Shaping a nanobody against a DUF2283 protein

The target is a DUF2283 domain-containing protein from Planctomycetaceae. Its site combines strands, carrying several valines and a tryptophan, with loops of mixed nonpolar and charged residues.

Target sequence: MKFVRYNDQVAVIVKSGQELLAENPGSDLDNHLGLWFGEVNEAGRPIVYTIPEEHVDAAETVSPIYQH

Starting nanobody: QVQLVESGGGSVQAGGSLRLSCAASGNISDFFLVGWFRQAPGKEREGVAALFPAYGKAYYADSVKGRFTVSLDNAKNTVYLQMNSLKPEDTALYYCAATRDFTSGSIYSEEAYSYWGQGTQVTVSA

The predicted pose of the binder on its target:
Amino acid sequence: MKFVRYNDQVAVIVKSGQELLAENPGSDLDNHLGLWFGEVNEAGRPIVYTIPEEHVDAAETVSPIYQH
Amino acid sequence: QVQLVESGGGSVQAGGSLRLSCAASGNISDFFLVGWFRQAPGKEREGVAALFPAYGKAYYADSVKGRFTVSLDNAKNTVYLQMNSLKPEDTALYYCAATRDFTSGSIYSEEAYSYWGQGTQVTVSA
């Protein structure tokens, strides 16, 4: 599980830029990430945000505070 | 290798409460999701609750929302399902499930989960 920080929120990388580009041929999404902030829709499907890679910072694995 | 073992099932009258436990052999905080499923006789297995341990965030199907609560005890490496205001239609075999991987499918769908316990029976009498 790979975590990043975006606007002081921790998110999980769930799609690479390569995966985003494959799903959207001709886009510029190869320099983006699919991020999940723990939100689901009413059907229980994760809501994924496409964020430019340059706008995220590395985060370490889950801190102890998230393991309670 | 991951093993999940459910416990705490039993019989109770309608309106009663039970707490189920899911003990993991691996570090439970390493899972992406831990889910609770149930299968009533003659029905498909359905997801009722899930936990994202990294955030400590829980999710509930509409049928159990407000009555069921998921929690994590990291020291015991155990996830709990607290079931309150039980109804006869909650009668089912309850399963704990987990996955290390994200899927784009529903967190209430069996296909989202890679590891499964053997189940514990819950019976709610009218």

Numbering runs sequentially along each chain, with no antibody scheme. Substitutions are always in the binder, and each design builds on the running best. All structures and binding effects here come from computer prediction, not laboratory measurement.

Q: Were the binder to carry Y55I+Y59W, how would it fare against the starting design?

A: Likely on par, so the start remains the running best. In CDR2, I55 gives up tyrosine's hydrogen bond to the target's V10 backbone and only grazes F37. W59 still covers target W36, G38 and V40 but loses the bond to G38. Neither hydrogen bond appears essential.

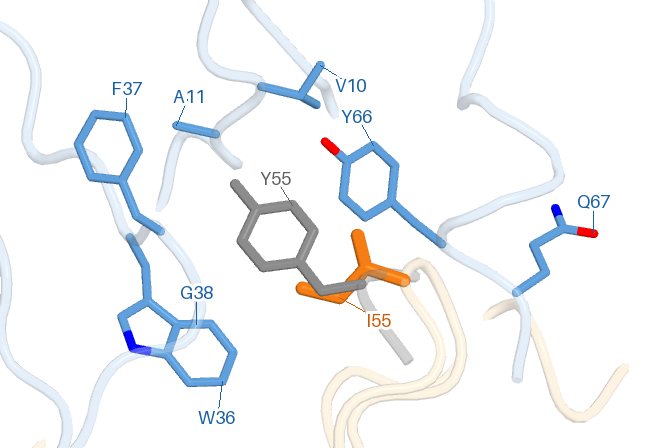
Y55I near target V10, F37 and Y66, with the old side chain gray, the new one orange and target residues blue. Only one of the repeated predictions is pictured each time, with dashes for its possible hydrogen bonds; only those that persist from model to model count as bonds in the text.

Q: Would F32I+F52M outcompete the running best?

A: Plausibly not; they are predicted to be evenly matched, and the start stays. CDR1's I32 keeps target M1 and trades V12 for W36, while CDR2's M52 keeps V12 and W36 but leaves G38. This greasy patch seems to accept nonaromatic hydrophobes.

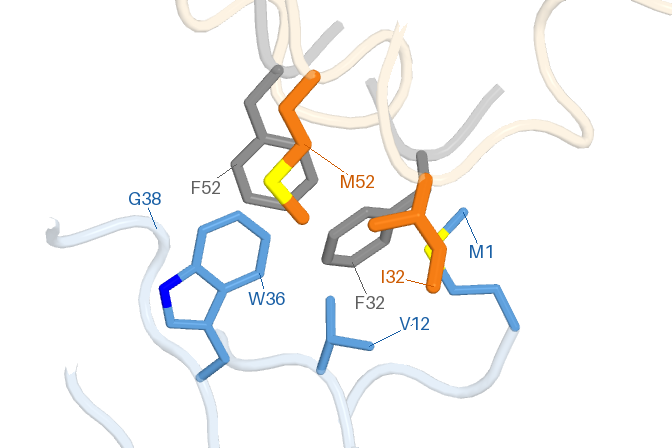
F32I+F52M beside target M1, V12, W36 and G38.

Q: Is the effect of S29Y+A54M on affinity positive, negative or null?

A: Negative in the prediction, so the pair is dropped. CDR1 position 29 has no lasting target contact either way. CDR2's M54 adds target M1 to alanine's contact with F3, so the contacts do not explain the loss.

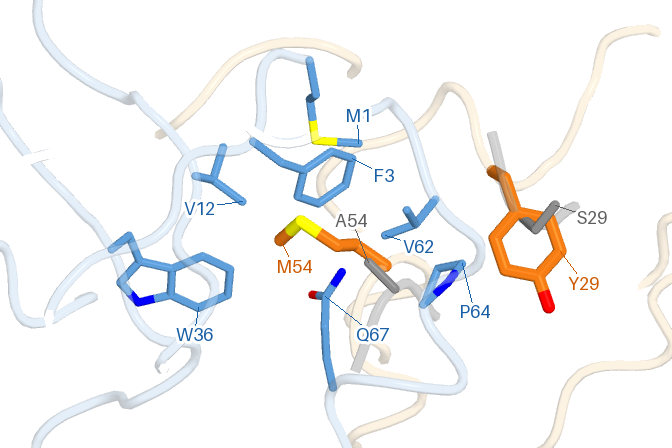
S29Y+A54M with target M1, F3 and nearby residues.

Q: Does S104D+G105I leave binding unchanged?

A: No, predicted binding goes up, and this becomes the running best. In CDR3, S104 only brushed target R45 and P46; D104 forms a salt bridge with K15 and a backbone hydrogen bond to R45. Position 105 stays peripheral. An acid suits these basic neighbours, though its contribution is not isolated.

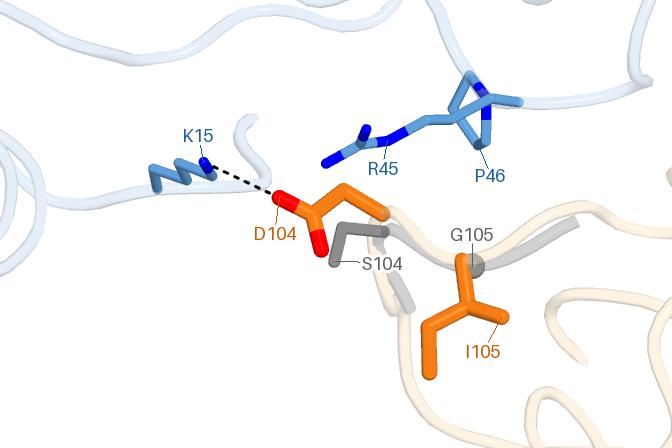
S104D+G105I beside target K15, R45 and P46.

Q: With F52Y+F102Y, how would the binder fare?

A: Likely far worse, and the pair is discarded. No reliable complex emerges. Binder F52 lay against target M1, V12 and W36, and CDR3's F102 against V14, P46 and V48. Burying a hydroxyl in either nonpolar setting could be costly.

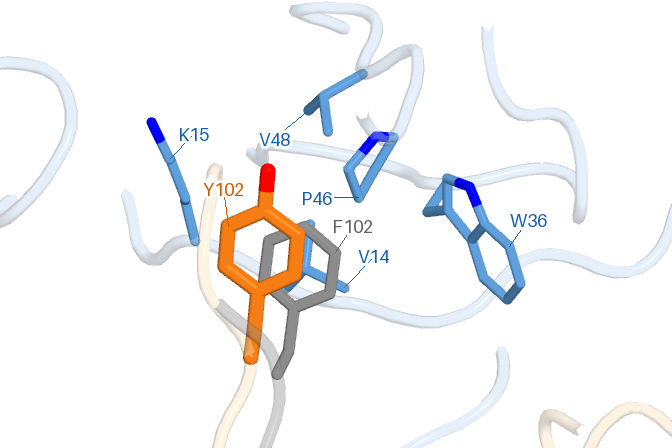
F102Y with target V14, W36, P46 and V48.

Q: Would G56K+I107L beat the running best?

A: No, it is predicted to lose heavily and is set aside. CDR2's G56 skimmed target Y66, whereas K56 reaches P64. CDR3's L107 retains isoleucine's contacts with target V40 and G44. These contacts offer little explanation; the loop may need glycine's flexibility, or position 107 a beta-branched side chain.

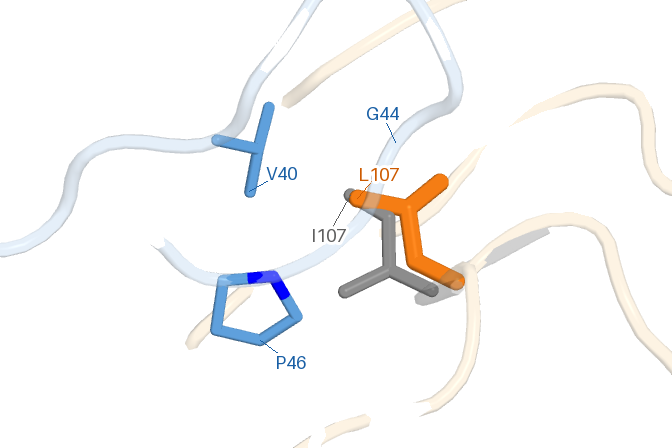
I107L beside target V40, G44 and P46.

Q: Is the effect of Y59F+I107V positive, negative or null?

A: Null, as modelled, so the running best stands. Binder F59 keeps the ring's contacts without the hydrogen bond to target G38. The shorter V107 loses target V40 but keeps its backbone bond to G44. Both trims appear tolerable.

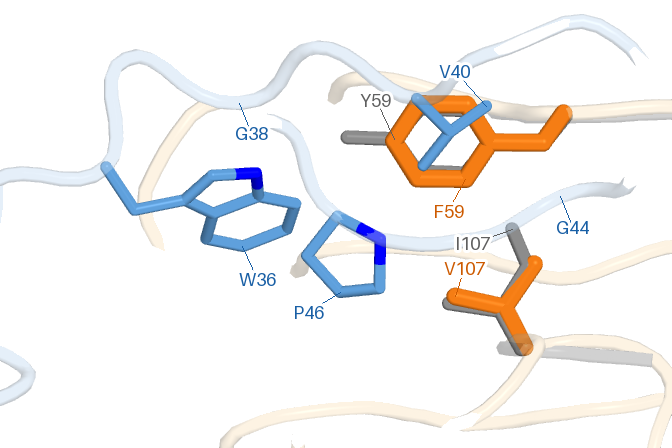
Y59F+I107V with target W36, G38, V40 and G44.

Q: Does A54Y+I105M leave binding unchanged?

A: No, computed binding drops sharply, and neither is kept. Position 54 switches from target M1 to F3, while 105 still only skirts the target's G44 loop. Binder F32 loses target V14 and binder F52 loses M1, so the larger ring may displace its neighbours.

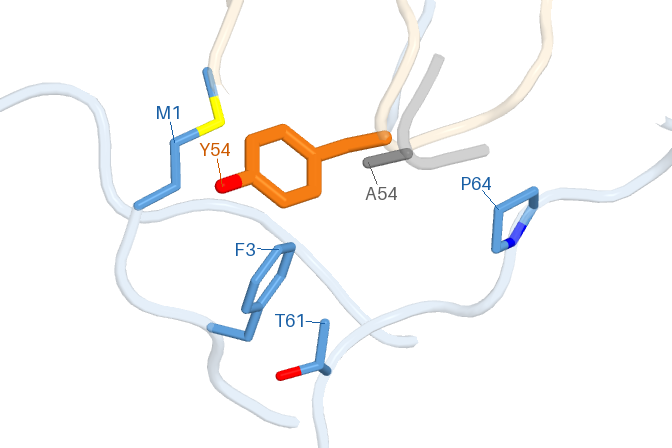
A54Y near target M1 and F3.

Q: How would a binder carrying Y55R+S106K compare?

A: Likely far worse, with no dependable pose, so it is rejected. Binder Y55 had bonded to the target's V10 backbone, and CDR3's S106 to the A43 backbone. Long cations may fit poorly here, particularly with target R45 in the same loop as A43.

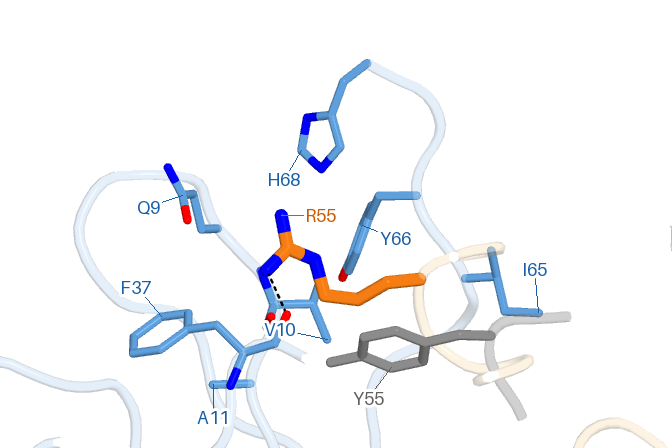
Y55R near target V10, F37 and Y66.

Q: Would F32E+K57Q outcompete the running best?

A: No, it is expected to lose, and is dropped. Binder E32 gains a hydrogen bond to the target's M1 backbone but abandons V14 and W36. CDR2's Q57 loses lysine's bond to the target's G38 backbone. A carboxylate is probably a poor substitute for hydrophobic cover.

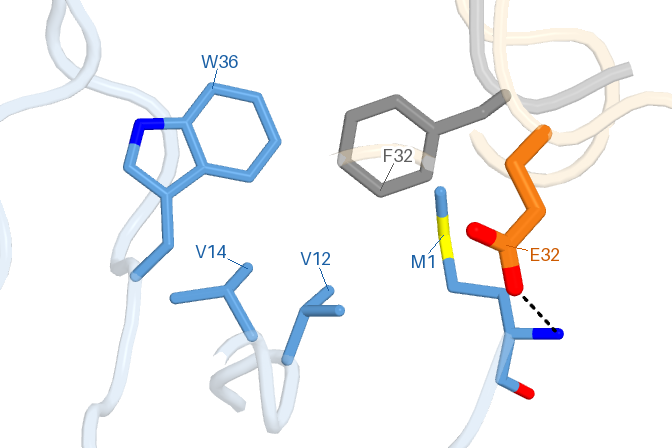
F32E beside target M1, V12, V14 and W36.

Q: Which way does G56N+Y108L move affinity, if at all?

A: Down, by prediction, so the running best stays. Binder N56 only grazes target I65, and CDR3's L108 loses tyrosine's contact with target G44. A flat ring may lie better over glycine, though replacing binder G56 could also be responsible.

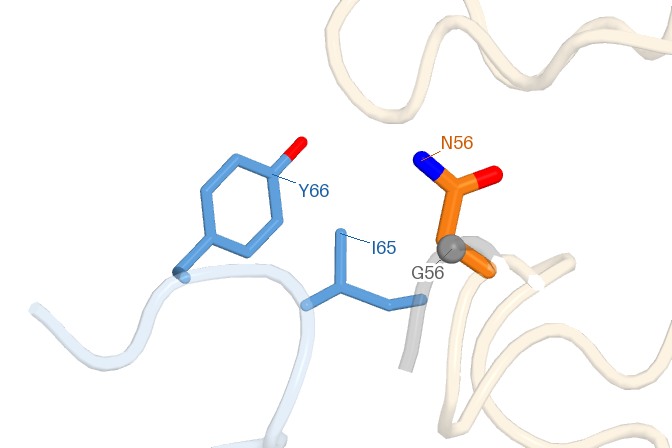
G56N near target I65 and Y66.

Q: Does Y59F+S106R leave binding unchanged?

A: No, predicted binding falls steeply, no trustworthy pose remains, and the pair is discarded. Y59F was tolerated earlier, so suspicion falls on S106R. As with lysine, a long positive chain replaces the small serine that bonded to target A43.

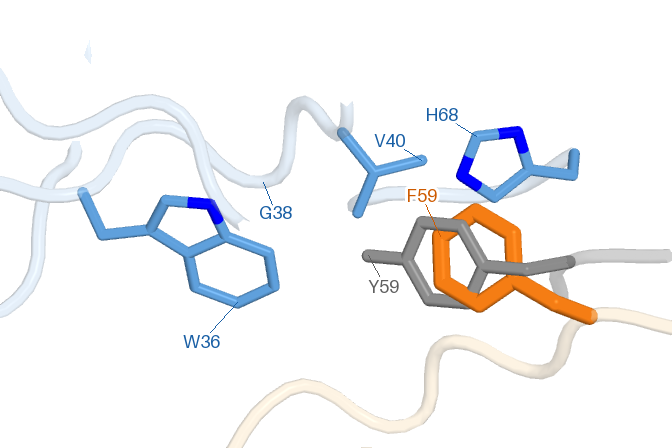
Y59F beside target W36, G38 and V40.

Q: Were the binder to carry F31Y+K57I, how would it fare?

A: Likely far worse, so neither carries forward. CDR1 position 31 just brushes target M1 with either ring. Binder I57 cannot make lysine's side-chain hydrogen bond to target G38. Both replacements of K57 accompany losses, suggesting that its amine matters.

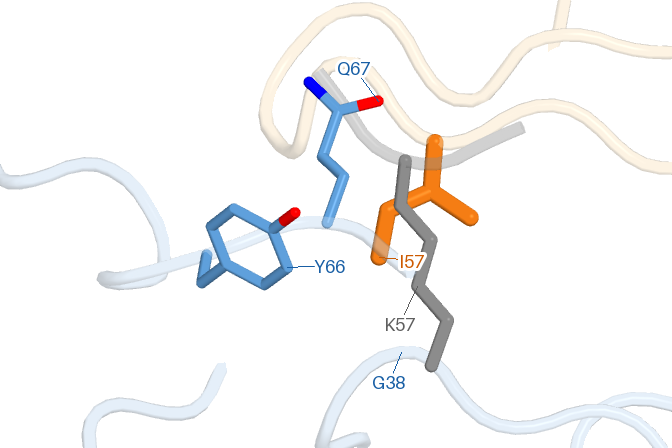
K57I near target G38, Y66 and Q67.

Q: Would D104T+I107Q outcompete the running best?

A: No, it is predicted to lose by a wide margin and is rejected. The complex is too uncertain to read. Threonine removes the charge that paired with target K15, and glutamine puts an amide where isoleucine met target V40 and G44; either could contribute.

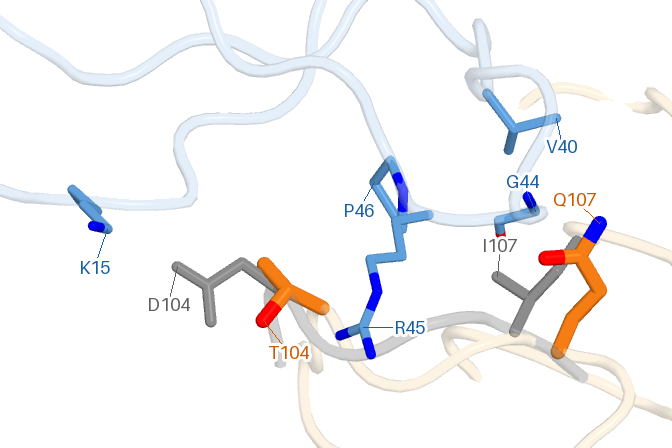
D104T+I107Q with target K15, V40, G44 and R45.

Q: Is the effect of T103A+I107V positive, negative or null?

A: Positive in the prediction, giving a new running best. CDR3's A103 sheds threonine's faint contact with target P46, and V107 again keeps target G44 but loses V40. Binder D104 adds a salt bridge to target R45, and binder Y108 reaches A43. Smaller side chains may let the loop settle. Since I107V was neutral alongside Y59F, T103A or the combination may be responsible.

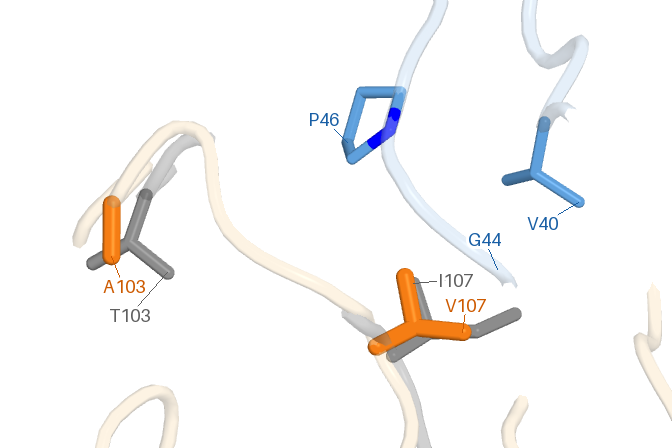
T103A+I107V near target V40, G44 and P46.

Q: Does Y55N+Y59E leave binding unchanged?

A: No, modelled binding drops greatly and the pose shifts, so both are discarded. Binder N55 bonds to the backbones of target V10 and F37, but E59 keeps only V40, losing W36 and G38. Polar groups apparently cannot replace both rings.

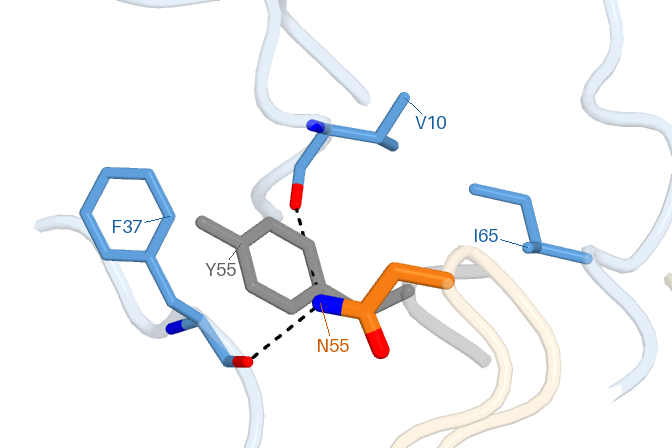
Y55N near target V10 and F37, with the old binder laid onto the new pose.

Q: How would Y59P+D104S fare against the running best?

A: Likely far worse, and it is not kept. Binder P59 retains only target V40, giving up W36 and G38. Binder S104 keeps the backbone bond to target R45 but loses both salt bridges. Packing and charge go together here, so this design alone cannot separate them.

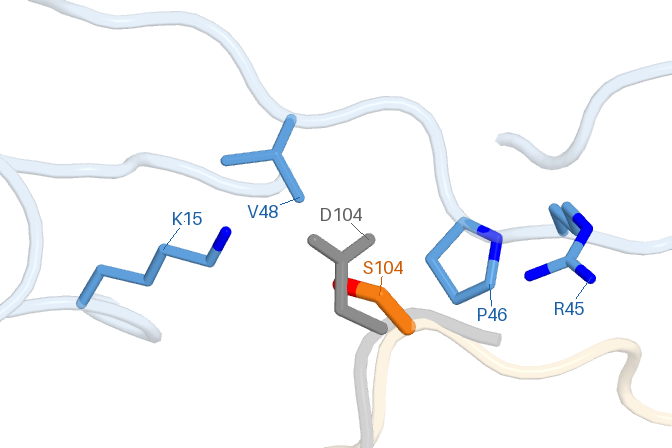
D104S beside target K15, R45 and P46.

Q: Would L33F+Y55F outcompete the running best?

A: Yes, it is predicted to, and it takes over. CDR1's L33 hardly reached target W36, whereas F33 rests against it. Binder F55 exchanges the V10 backbone bond and F37 contact for packing with target F3, V10 and G38. Binder K57 also gains a salt bridge to target E39. Fuller hydrophobic cover is a plausible reason, though neither substitution is tested alone.

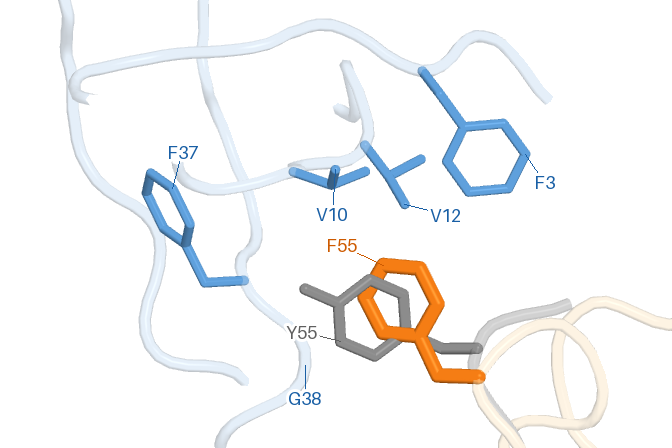
Y55F among target F3, V10, F37 and G38.

Q: Is the effect of F32Y+D104S positive, negative or null?

A: Null, as computed, so the running best stands. Binder Y32 keeps target M1 and W36 but loses V12, and S104 again gives up both salt bridges. Those bridges therefore look dispensable here, pointing to Y59P as the likelier cause of the earlier loss.

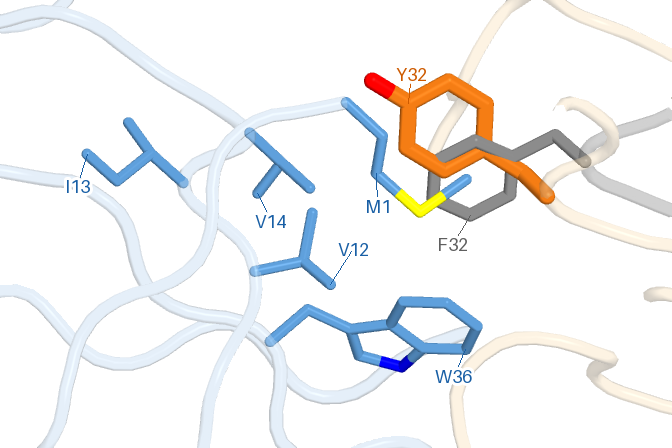
F32Y beside target M1, V12 and W36.

The overall best carries L33F+Y55F+T103A+S104D+G105I+I107V. It is predicted to bind far better than the start, with a confidently modelled interface.

Final sequence: QVQLVESGGGSVQAGGSLRLSCAASGNISDFFFVGWFRQAPGKEREGVAALFPAFGKAYYADSVKGRFTVSLDNAKNTVYLQMNSLKPEDTALYYCAATRDFADISVYSEEAYSYWGQGTQVTVSA

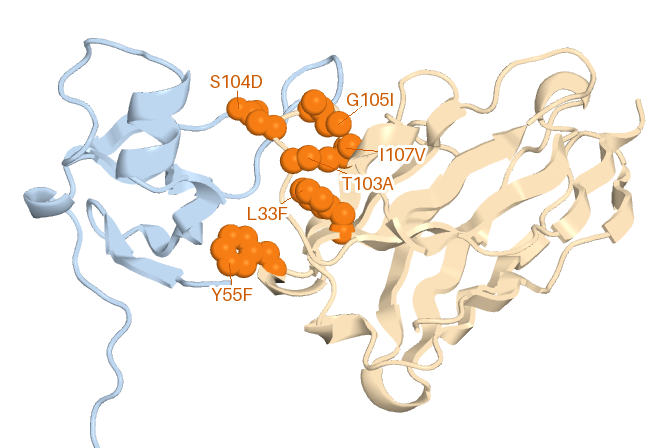
The final complex, with the target pale blue, the binder pale orange and side chains that differ from the start as orange spheres.

So what does this target want? The predictions favor broad hydrophobic cover around its W36, supplied by binder positions 32, 33, 52, 59 and 102, with phenylalanine at 55 against target F3 and V10. Position 59 prefers an aromatic ring, with or without a hydroxyl, while 32 and 52 also accept aliphatic replacements.

Along the target's A43 to P46 loop, they favor a compact CDR3, with A103, S106 and V107, and a ring at 108. Binder K57 and D104 complement target E39, K15 and R45, although serine can serve at 104.

They disfavor bulk at 54, replacing binder G56 or K57, long cations at 106, acids at 32 or 59, proline at 59, and hydroxyls added to 52 and 102 together. Because the substitutions come in pairs, each single-position preference remains an inference.